Client: The target is a DUF4826 domain-containing protein from Caulobacteraceae: MTDQDEEAWCDARRSEVVEYLDRASLHHGEIGEWPAWHIAPYVSLWAIESVIAPGSVGWWALCGDLPTDYCAANDCRSPREAVAKIARTWLKSVAETAPDDTTLQGLGLDASLGPMLTSRANALLDWERDPAIWAEDR

The starting binder is a nanobody: QVKLEESGGGLVQAGGSLRLSCAASGRTRRINRMGWFRQTPGKERELVAAIRWRRDSTHYADSVKGRFTISRDNAKSTVYLQMNSLKPEDTAVYYCAAFSLAMGKDYWGPGTQVTVSS

Computed backbone of the complex, before any changes:
């Protein structure tokens, strides 16, 4: 992927995060101009500013070839923690949902997409476990 | 994680012009905005101009509007401050700053002196 393709991909993901947070009616400050962490074209994680503590991250938002979701920063102090928290929440939700159950509709998915959500959660956890993914010089 | 380095300061007569540059290195894509602050002895550092790193949205202090222009060159990871119609009141140390939400801190250059003589 070229640098220009990466920028276009990241810009599109940022727009999706903006629309998602509007639909969620989340009261937030600035959204990061560039992902805090990403692997194009698969996944991006975005810092979302707290209104109560300006300059601090209030939430982390995940976007990419997977459902858009977020977690509170007080539960997830870093991008790596946020990725793991969201992935584990997805796995728990799938494990607790029978076929045709509407529980996954909170993620904008019908229950028949449980295997896809499991696949994406496992990919996120594989990345989270790999120290090379989080090295500063890479 | 981000290093900032100013250049272009110096001595200039009132009515003259200077162009300040600030080169950023390191993890610069995560920068939300960059700007210039200035400080005179005994006073608090004040914002002069700011620009969003990936957008052309700018902000200026009232005291410099119409005289100063902030711009950026993303390919060089550099922000510029064009200072025209300089006044003795503009004399200060000028600091480049970058703010990153994701990295959770402000980054500052060492500062460059601008002196405007009568």
């Amino acid at each position: 992927m070229t640098d220009q393709d990466e920028e276009a991909w990241c810009d599109a993901r940022r727009s999706e995060v903006v629309e998602y947070l509007d639909r969620a009616s989340l009261h937030h400050g600035e959204i990061g101009e560039w992902p805090a962490w990403h692997i194009a074209p698969y996944v991006s994680l975005w810092a979302i500013e707290s209104v109560i503590a300006p300059g601090s991250v209030g939430w982390w938002a995940l976007c990419g070839d997977l459902p858009t979701d977020y977690c509170a920063a007080n539960d997830c102090r870093s991008p790596r923690e946020a990725v793991a928290k969201i992935a584990r929440t997805w796995l728990k939700s799938v494990a607790e949902t029978a076929p045709d159950d509407t529980t996954l509709q909170g993620l904008g998915l019908d229950a028949s997409l449980g295997p896809m959500l499991t696949s994406r959660a496992n990919a996120l956890l594989d990345w989270e476990r790999d120290p090379a993914i989080w090295a500063e010089d890479r | 994680q981000v290093k900032l380095e100013e250049s272009g300061g110096g001595l200039v007569q009132a009515g003259g012009s200077l162009r300040l540059s600030c080169a950023a290195s390191g993890r610069t894509r995560r920068i939300n905005r960059m700007g210039w602050f200035r400080q005179t002895p005994g006073k608090e550092r004040e914002l002069v101009a700011a620009i969003r790193w990936r957008r052309d949205s700018t902000h200026y202090a009232d005291s410099v509007k119409g005289r100063f222009t902030i711009s950026r060159d993303n390919a060089k990871s550099t922000v510029y401050l064009q200072m025209n119609s300089l006044k003795p009141e503009d004399t200060a140390v000028y600091y480049c700053a970058a703010f990153s939400l994701a990295m959770g801190k402000d980054y500052w250059g060492p500062g460059t002196q601008v002196t405007v003589s009568s």

Where do they meet?

Consultant: At a largely acidic site, including target E6, D11, E30 and E33, with nonpolar surface around W34, A36 and V57. The binder's CDR1 and CDR2 loops present arginines, while CDR3 offers hydrophobic side chains. Numbering is sequential along each chain, with no antibody scheme. All structures are predicted, and every binding verdict is computed from them rather than measured.

Client: The first step is F99G, in CDR3. What happens?

Consultant: It ranks worse. Binder F99 rests against target G55, whereas the glycine variant has no reliable placement. Removing the ring probably costs that packing and loosens the loop.

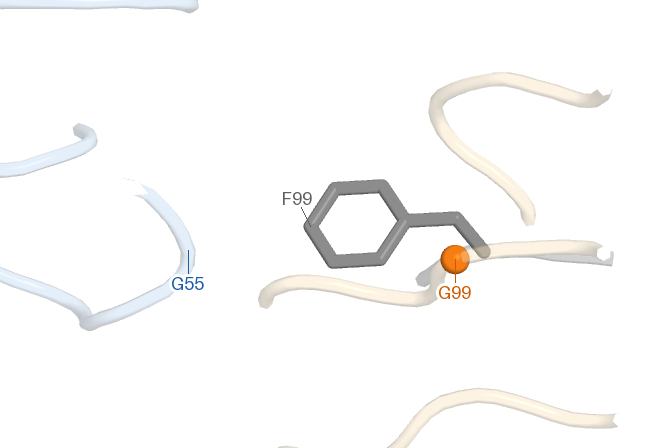
F99G beside target G55, with the old side chain gray, the new one orange and the target blue. Here and below, any dashes link polar atoms that lie close in one sampled model; some don't hold up in repeat predictions, and the text doesn't count them.

Client: What about R29H, R30V, I31H and R33N, all in CDR1?

Consultant: The modelled interface deteriorates, and the pose becomes uncertain. Binder R29 and R33 had salt bridges to target E6 and E30, binder R30 hydrogen-bonded to target A36's backbone, and binder I31 grazed target E33. Shedding positive charge may hurt, though no mutation can be singled out.

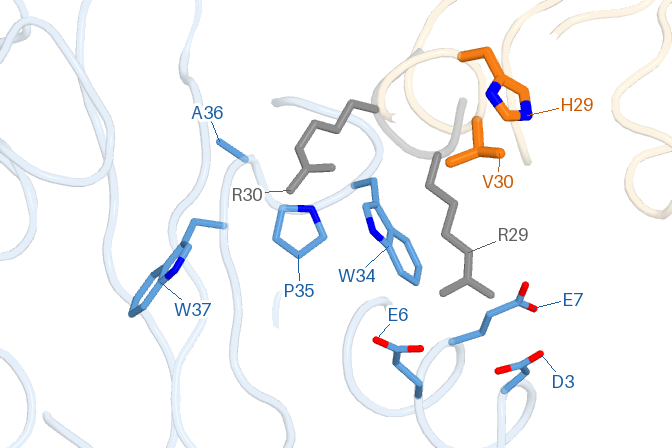
R30V and R29H, overlaid on the earlier pose, near target E6, W34 and A36.

Client: And R29W with N32H?

Consultant: The pair is predicted to impair binding, with no dependable pose. Tryptophan could in principle pack against target W34 as binder R29 does, but cannot replace its salt bridge. Histidine also alters position 32, which lay against target E33, so either could be responsible.

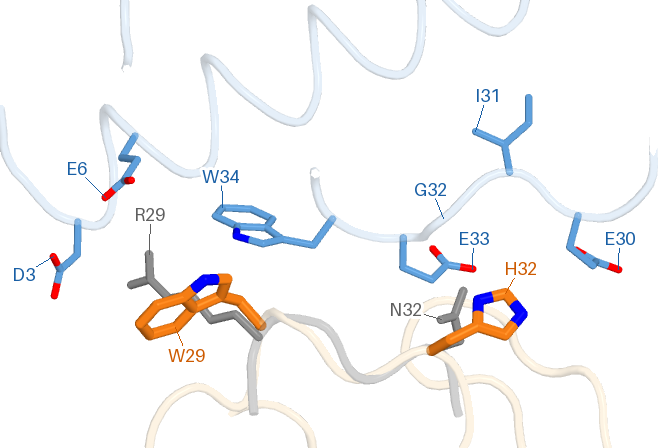
N32H and R29W near target E6, E33 and W34.

Client: How do R29K, R33I, F99I and A102I fare?

Consultant: They rank worse, leaving the binder's placement unresolved. Lysine keeps the charge facing target E6, but R33I removes the charge facing target E30. The CDR3 isoleucines put branched side chains where a flat ring met target G55 and a methyl met target A36, perhaps fitting poorly.

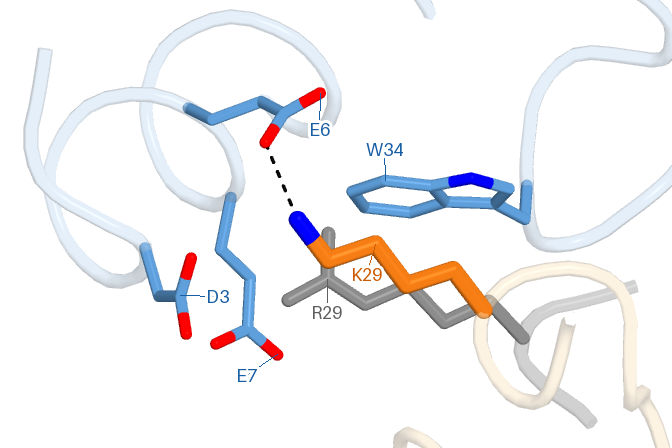
R29K near target D3, E6, E7 and W34.

Client: What does N32D do in CDR1?

Consultant: The modelled interface improves. Binder D32 keeps the asparagine's packing against target E33 and adds a hydrogen bond to that residue's backbone. Carboxylates accept such bonds well, which may outweigh repulsion from nearby acids. This becomes the parent sequence.

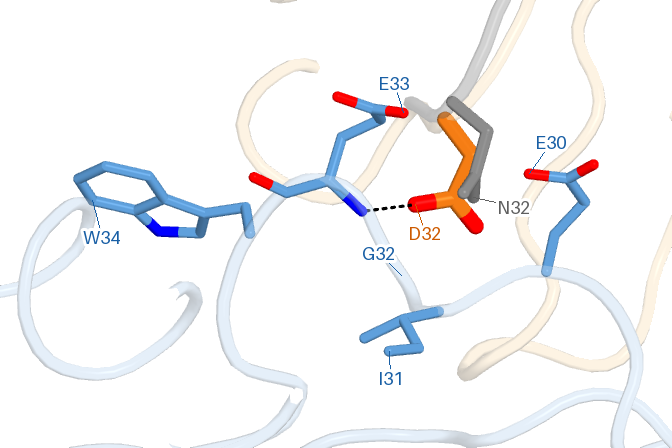
N32D near target G32, E33 and W34.

Client: Next, R29D, R30S, R52K and L101S?

Consultant: These are predicted to destabilize the complex severely, and no trustworthy pose emerges. Binder D29 would face the acidic target E6. Lysine changes binder R52's pairing with target E30 and E33, while serine at 101 gives up leucine's packing across target A47, I48, E49, S56 and V57. Several losses may add up.

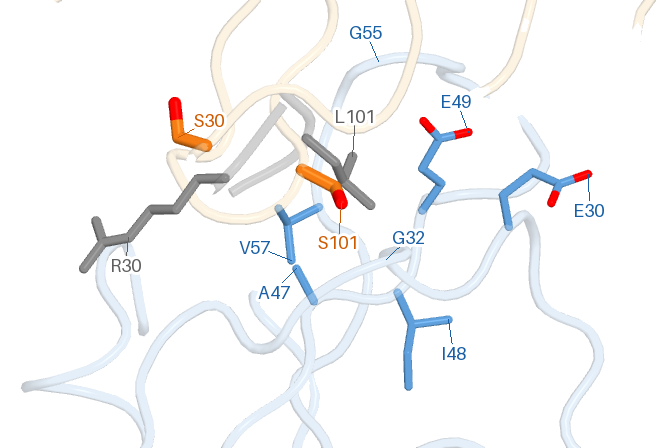
L101S and R30S with target residues including A47, I48, E49 and V57.

Client: What about R30G, D56G, S57T and F99H?

Consultant: The ranking is essentially unchanged, so the parent sequence stays. The binder loses R30's bond to target A36, and H99 only brushes target G55. CDR2 positions 56 and 57 make no lasting contact before or after. New backbone hydrogen bonds from binder R54 and R55 to target E33 may compensate.

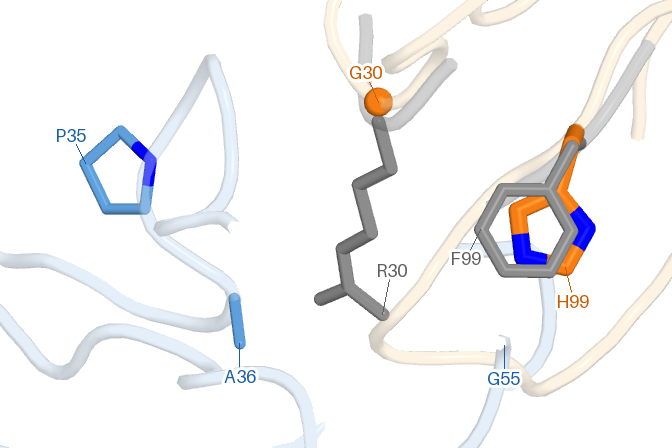
R30G and F99H near target P35, A36 and G55.

Client: And just R30S with D56G?

Consultant: Again it ranks about level. The bond to target A36 disappears, and neither new residue engages the target steadily. Meanwhile, binder R54 gains a salt bridge to target D11, and both it and binder R55 gain hydrogen bonds with target E33.

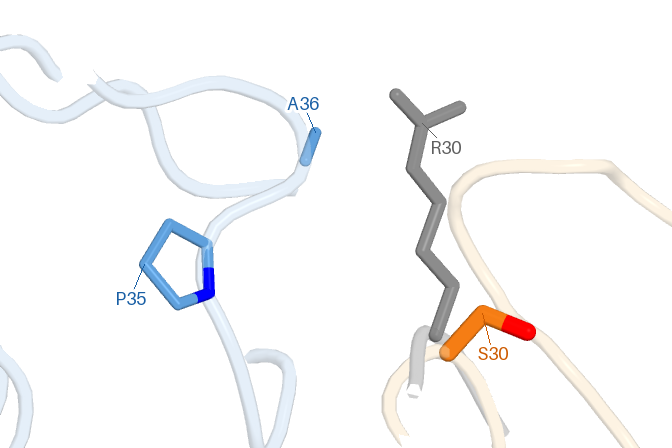
R30S near target P35 and A36.

Client: How about R30L, R33P, R54K and L101F?

Consultant: The modelled interface deteriorates sharply, with no credible pose. Binder R33 only skims target E30 here, but proline could distort its loop. Lysine may not reproduce binder R54's packing on target E33 and W34, and phenylalanine may overfill binder L101's spot. Their separate effects are unknown.

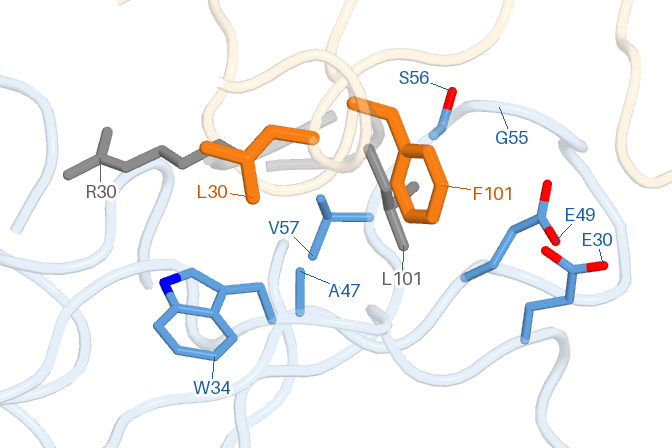
L101F and R30L with target residues including W34, A47, E49 and V57.

Client: Then R29G, R54N, R55Y and A102S?

Consultant: That ranks far worse and cannot be placed reliably. It removes arginines that meet target E6, E33 and W34, and makes the contact with target A36 polar. Binder R55 does sit near the like-charged target R14, but any relief there is apparently outweighed.

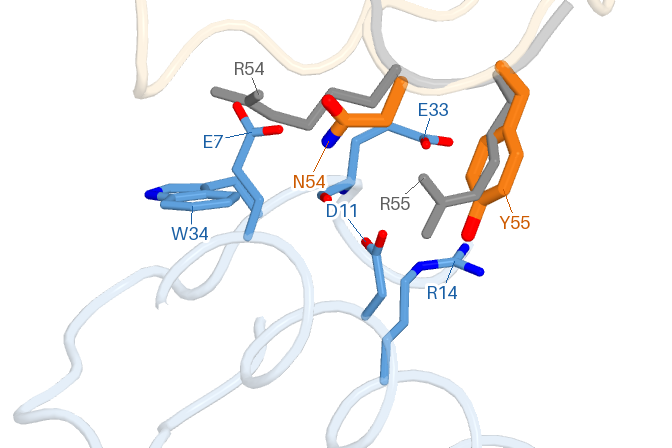
R55Y and R54N, overlaid on the earlier pose, near target D11, R14, E33 and W34.

Client: What does R30I do by itself?

Consultant: Predicted binding hardly changes. Isoleucine forfeits the hydrogen bond to target A36 and finds no stable replacement. With the glycine and serine variants, this suggests the bond is dispensable.

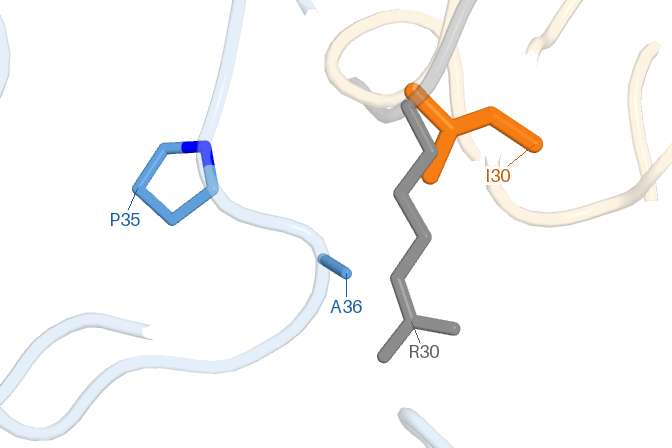
R30I near target P35 and A36.

Client: What about M103L and G104E, in CDR3?

Consultant: Together they are predicted to stabilize the complex. Neither original residue held a steady contact, nor does binder L103. Binder E104, however, packs against target S56 and V57 and hydrogen-bonds to the latter's backbone. Binder R33 also gains a salt bridge to target E49, while binder L101 leaves target S56. The glutamate is the likelier contributor, though it is not tested alone. Both enter the parent sequence.

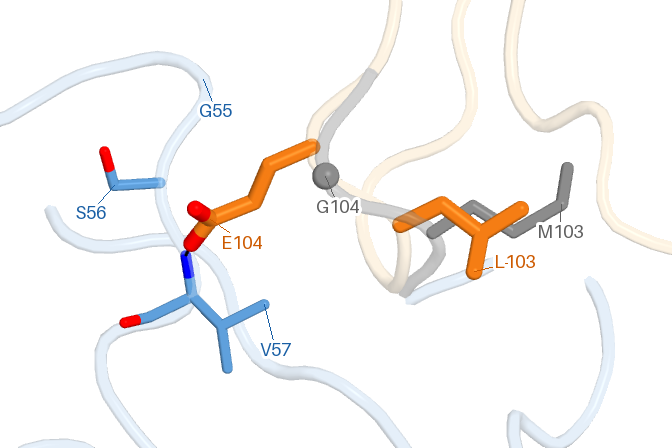
G104E and M103L near target G55, S56 and V57.

Client: And S57R in CDR2 with S100R in CDR3?

Consultant: This step is predicted to impair binding greatly. Neither serine had a persistent contact, and the variant lacks a convincing pose, so contacts do not explain the drop. Extra positive charge is evidently no guarantee, even against an acidic site.

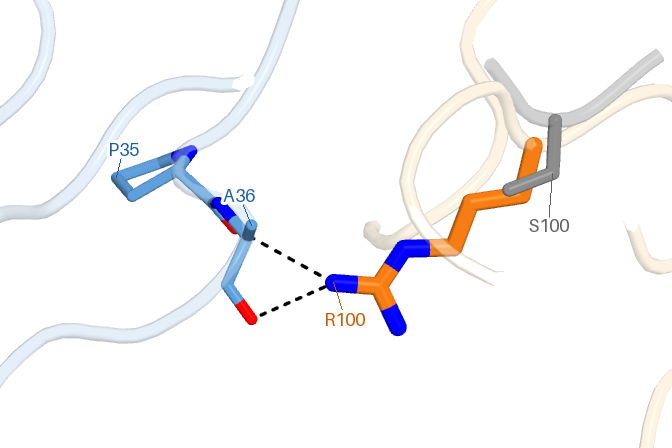
S100R near target P35 and A36.

Client: What about S57R alone?

Consultant: It ranks about the same and is not kept. Binder R57 gains a salt bridge to target E30, binder R55 pairs with target D11, and binder A102 meets target W60, all without net benefit. The previous drop therefore points to S100R, alone or combined with S57R.

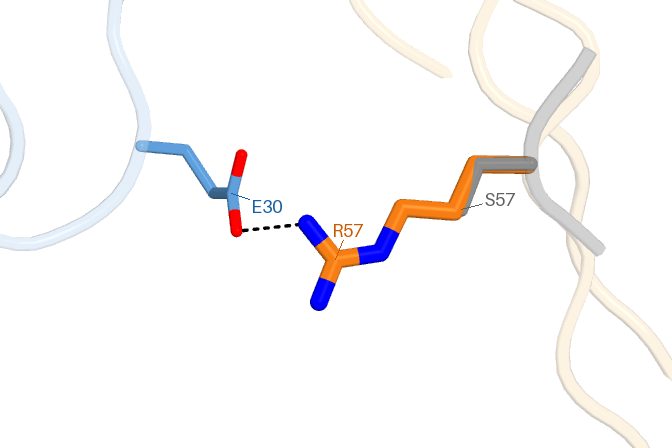
S57R beside target E30.

Client: Suppose I31L, R33K, S57R and S100R come together?

Consultant: The combination ranks better and becomes the parent sequence. Binder K33 gives up the arginine's salt bridges to target E30 and E49, while binder R57 pairs with target E30. Binder L31 grazes target E33 as isoleucine did, and binder R100 only brushes target A36.

Elsewhere, binder R29 adds salt bridges to target D3 and E7, and binder R30 packs against target W34. Binder R27 loses a hydrogen bond to target E136, and binder D32 its packing on target E33. Since S57R and S100R fared badly as a pair, I31L, R33K or both apparently accommodate them, perhaps by easing crowding.

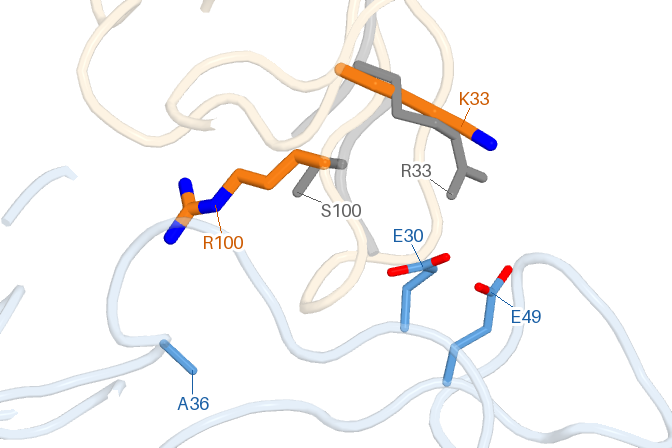
R33K and S100R near target E30, A36 and E49.

Client: And R55L, in CDR2?

Consultant: The modelled interface deteriorates. Leucine avoids the like charge of target R14 and keeps the packing and backbone hydrogen bond with target E33, but loses the salt bridge to it and the packing on R14. Binder D32's contact with target G32 and binder E104's salt bridge to target R77 also vanish. The arginine's attractions seem to outweigh its repulsion.

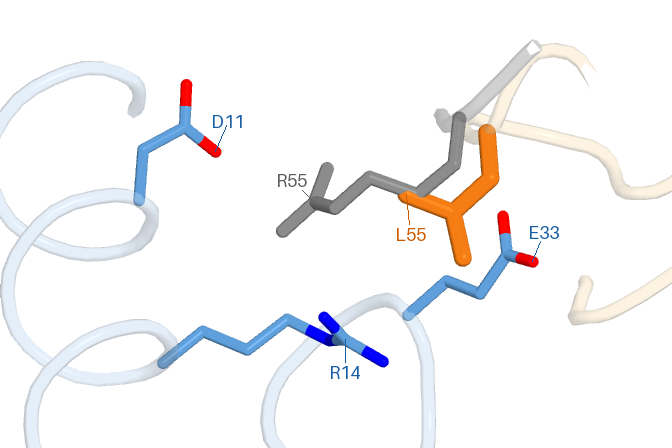
R55L near target D11, R14 and E33.

Client: Which design comes out best?

Consultant: The one carrying I31L, N32D, R33K, S57R, S100R, M103L and G104E. It ranks far better than the start, with a confidently predicted interface: QVKLEESGGGLVQAGGSLRLSCAASGRTRRLDKMGWFRQTPGKERELVAAIRWRRDRTHYADSVKGRFTISRDNAKSTVYLQMNSLKPEDTAVYYCAAFRLALEKDYWGPGTQVTVSS

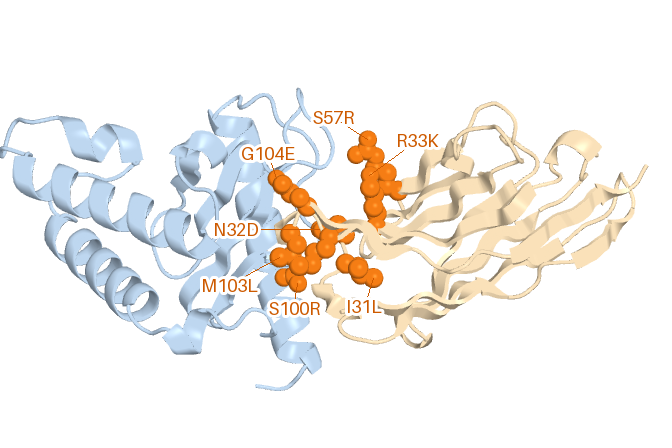
The final complex, with the target pale blue, the binder pale orange and changed side chains as orange spheres.

Client: What does this target want from a binder?

Consultant: The predictions favor arginines placed against its acids: binder R29 facing target D3, E6 and E7, and binder R52, R54 and R55 around target E33, with R54 also against target W34. Of these, only R55 is tested alone. They also favor acidic residues that hydrogen-bond to backbone: binder D32 at target E33, and probably binder E104 at target V57, within reach of target R77.

CDR3 supplies packing, apparently best with a ring at 99 against target G55, leucine at 101 across target A47 to E49 and V57, and a small residue at 102 against target A36 and W60. Binder position 30 is permissive.

Avoid glycine at 99, leucine at 55 and wholesale removal of the loop arginines. Add charge with care, too: binder R57 and R100 are favored together only alongside L31 and K33.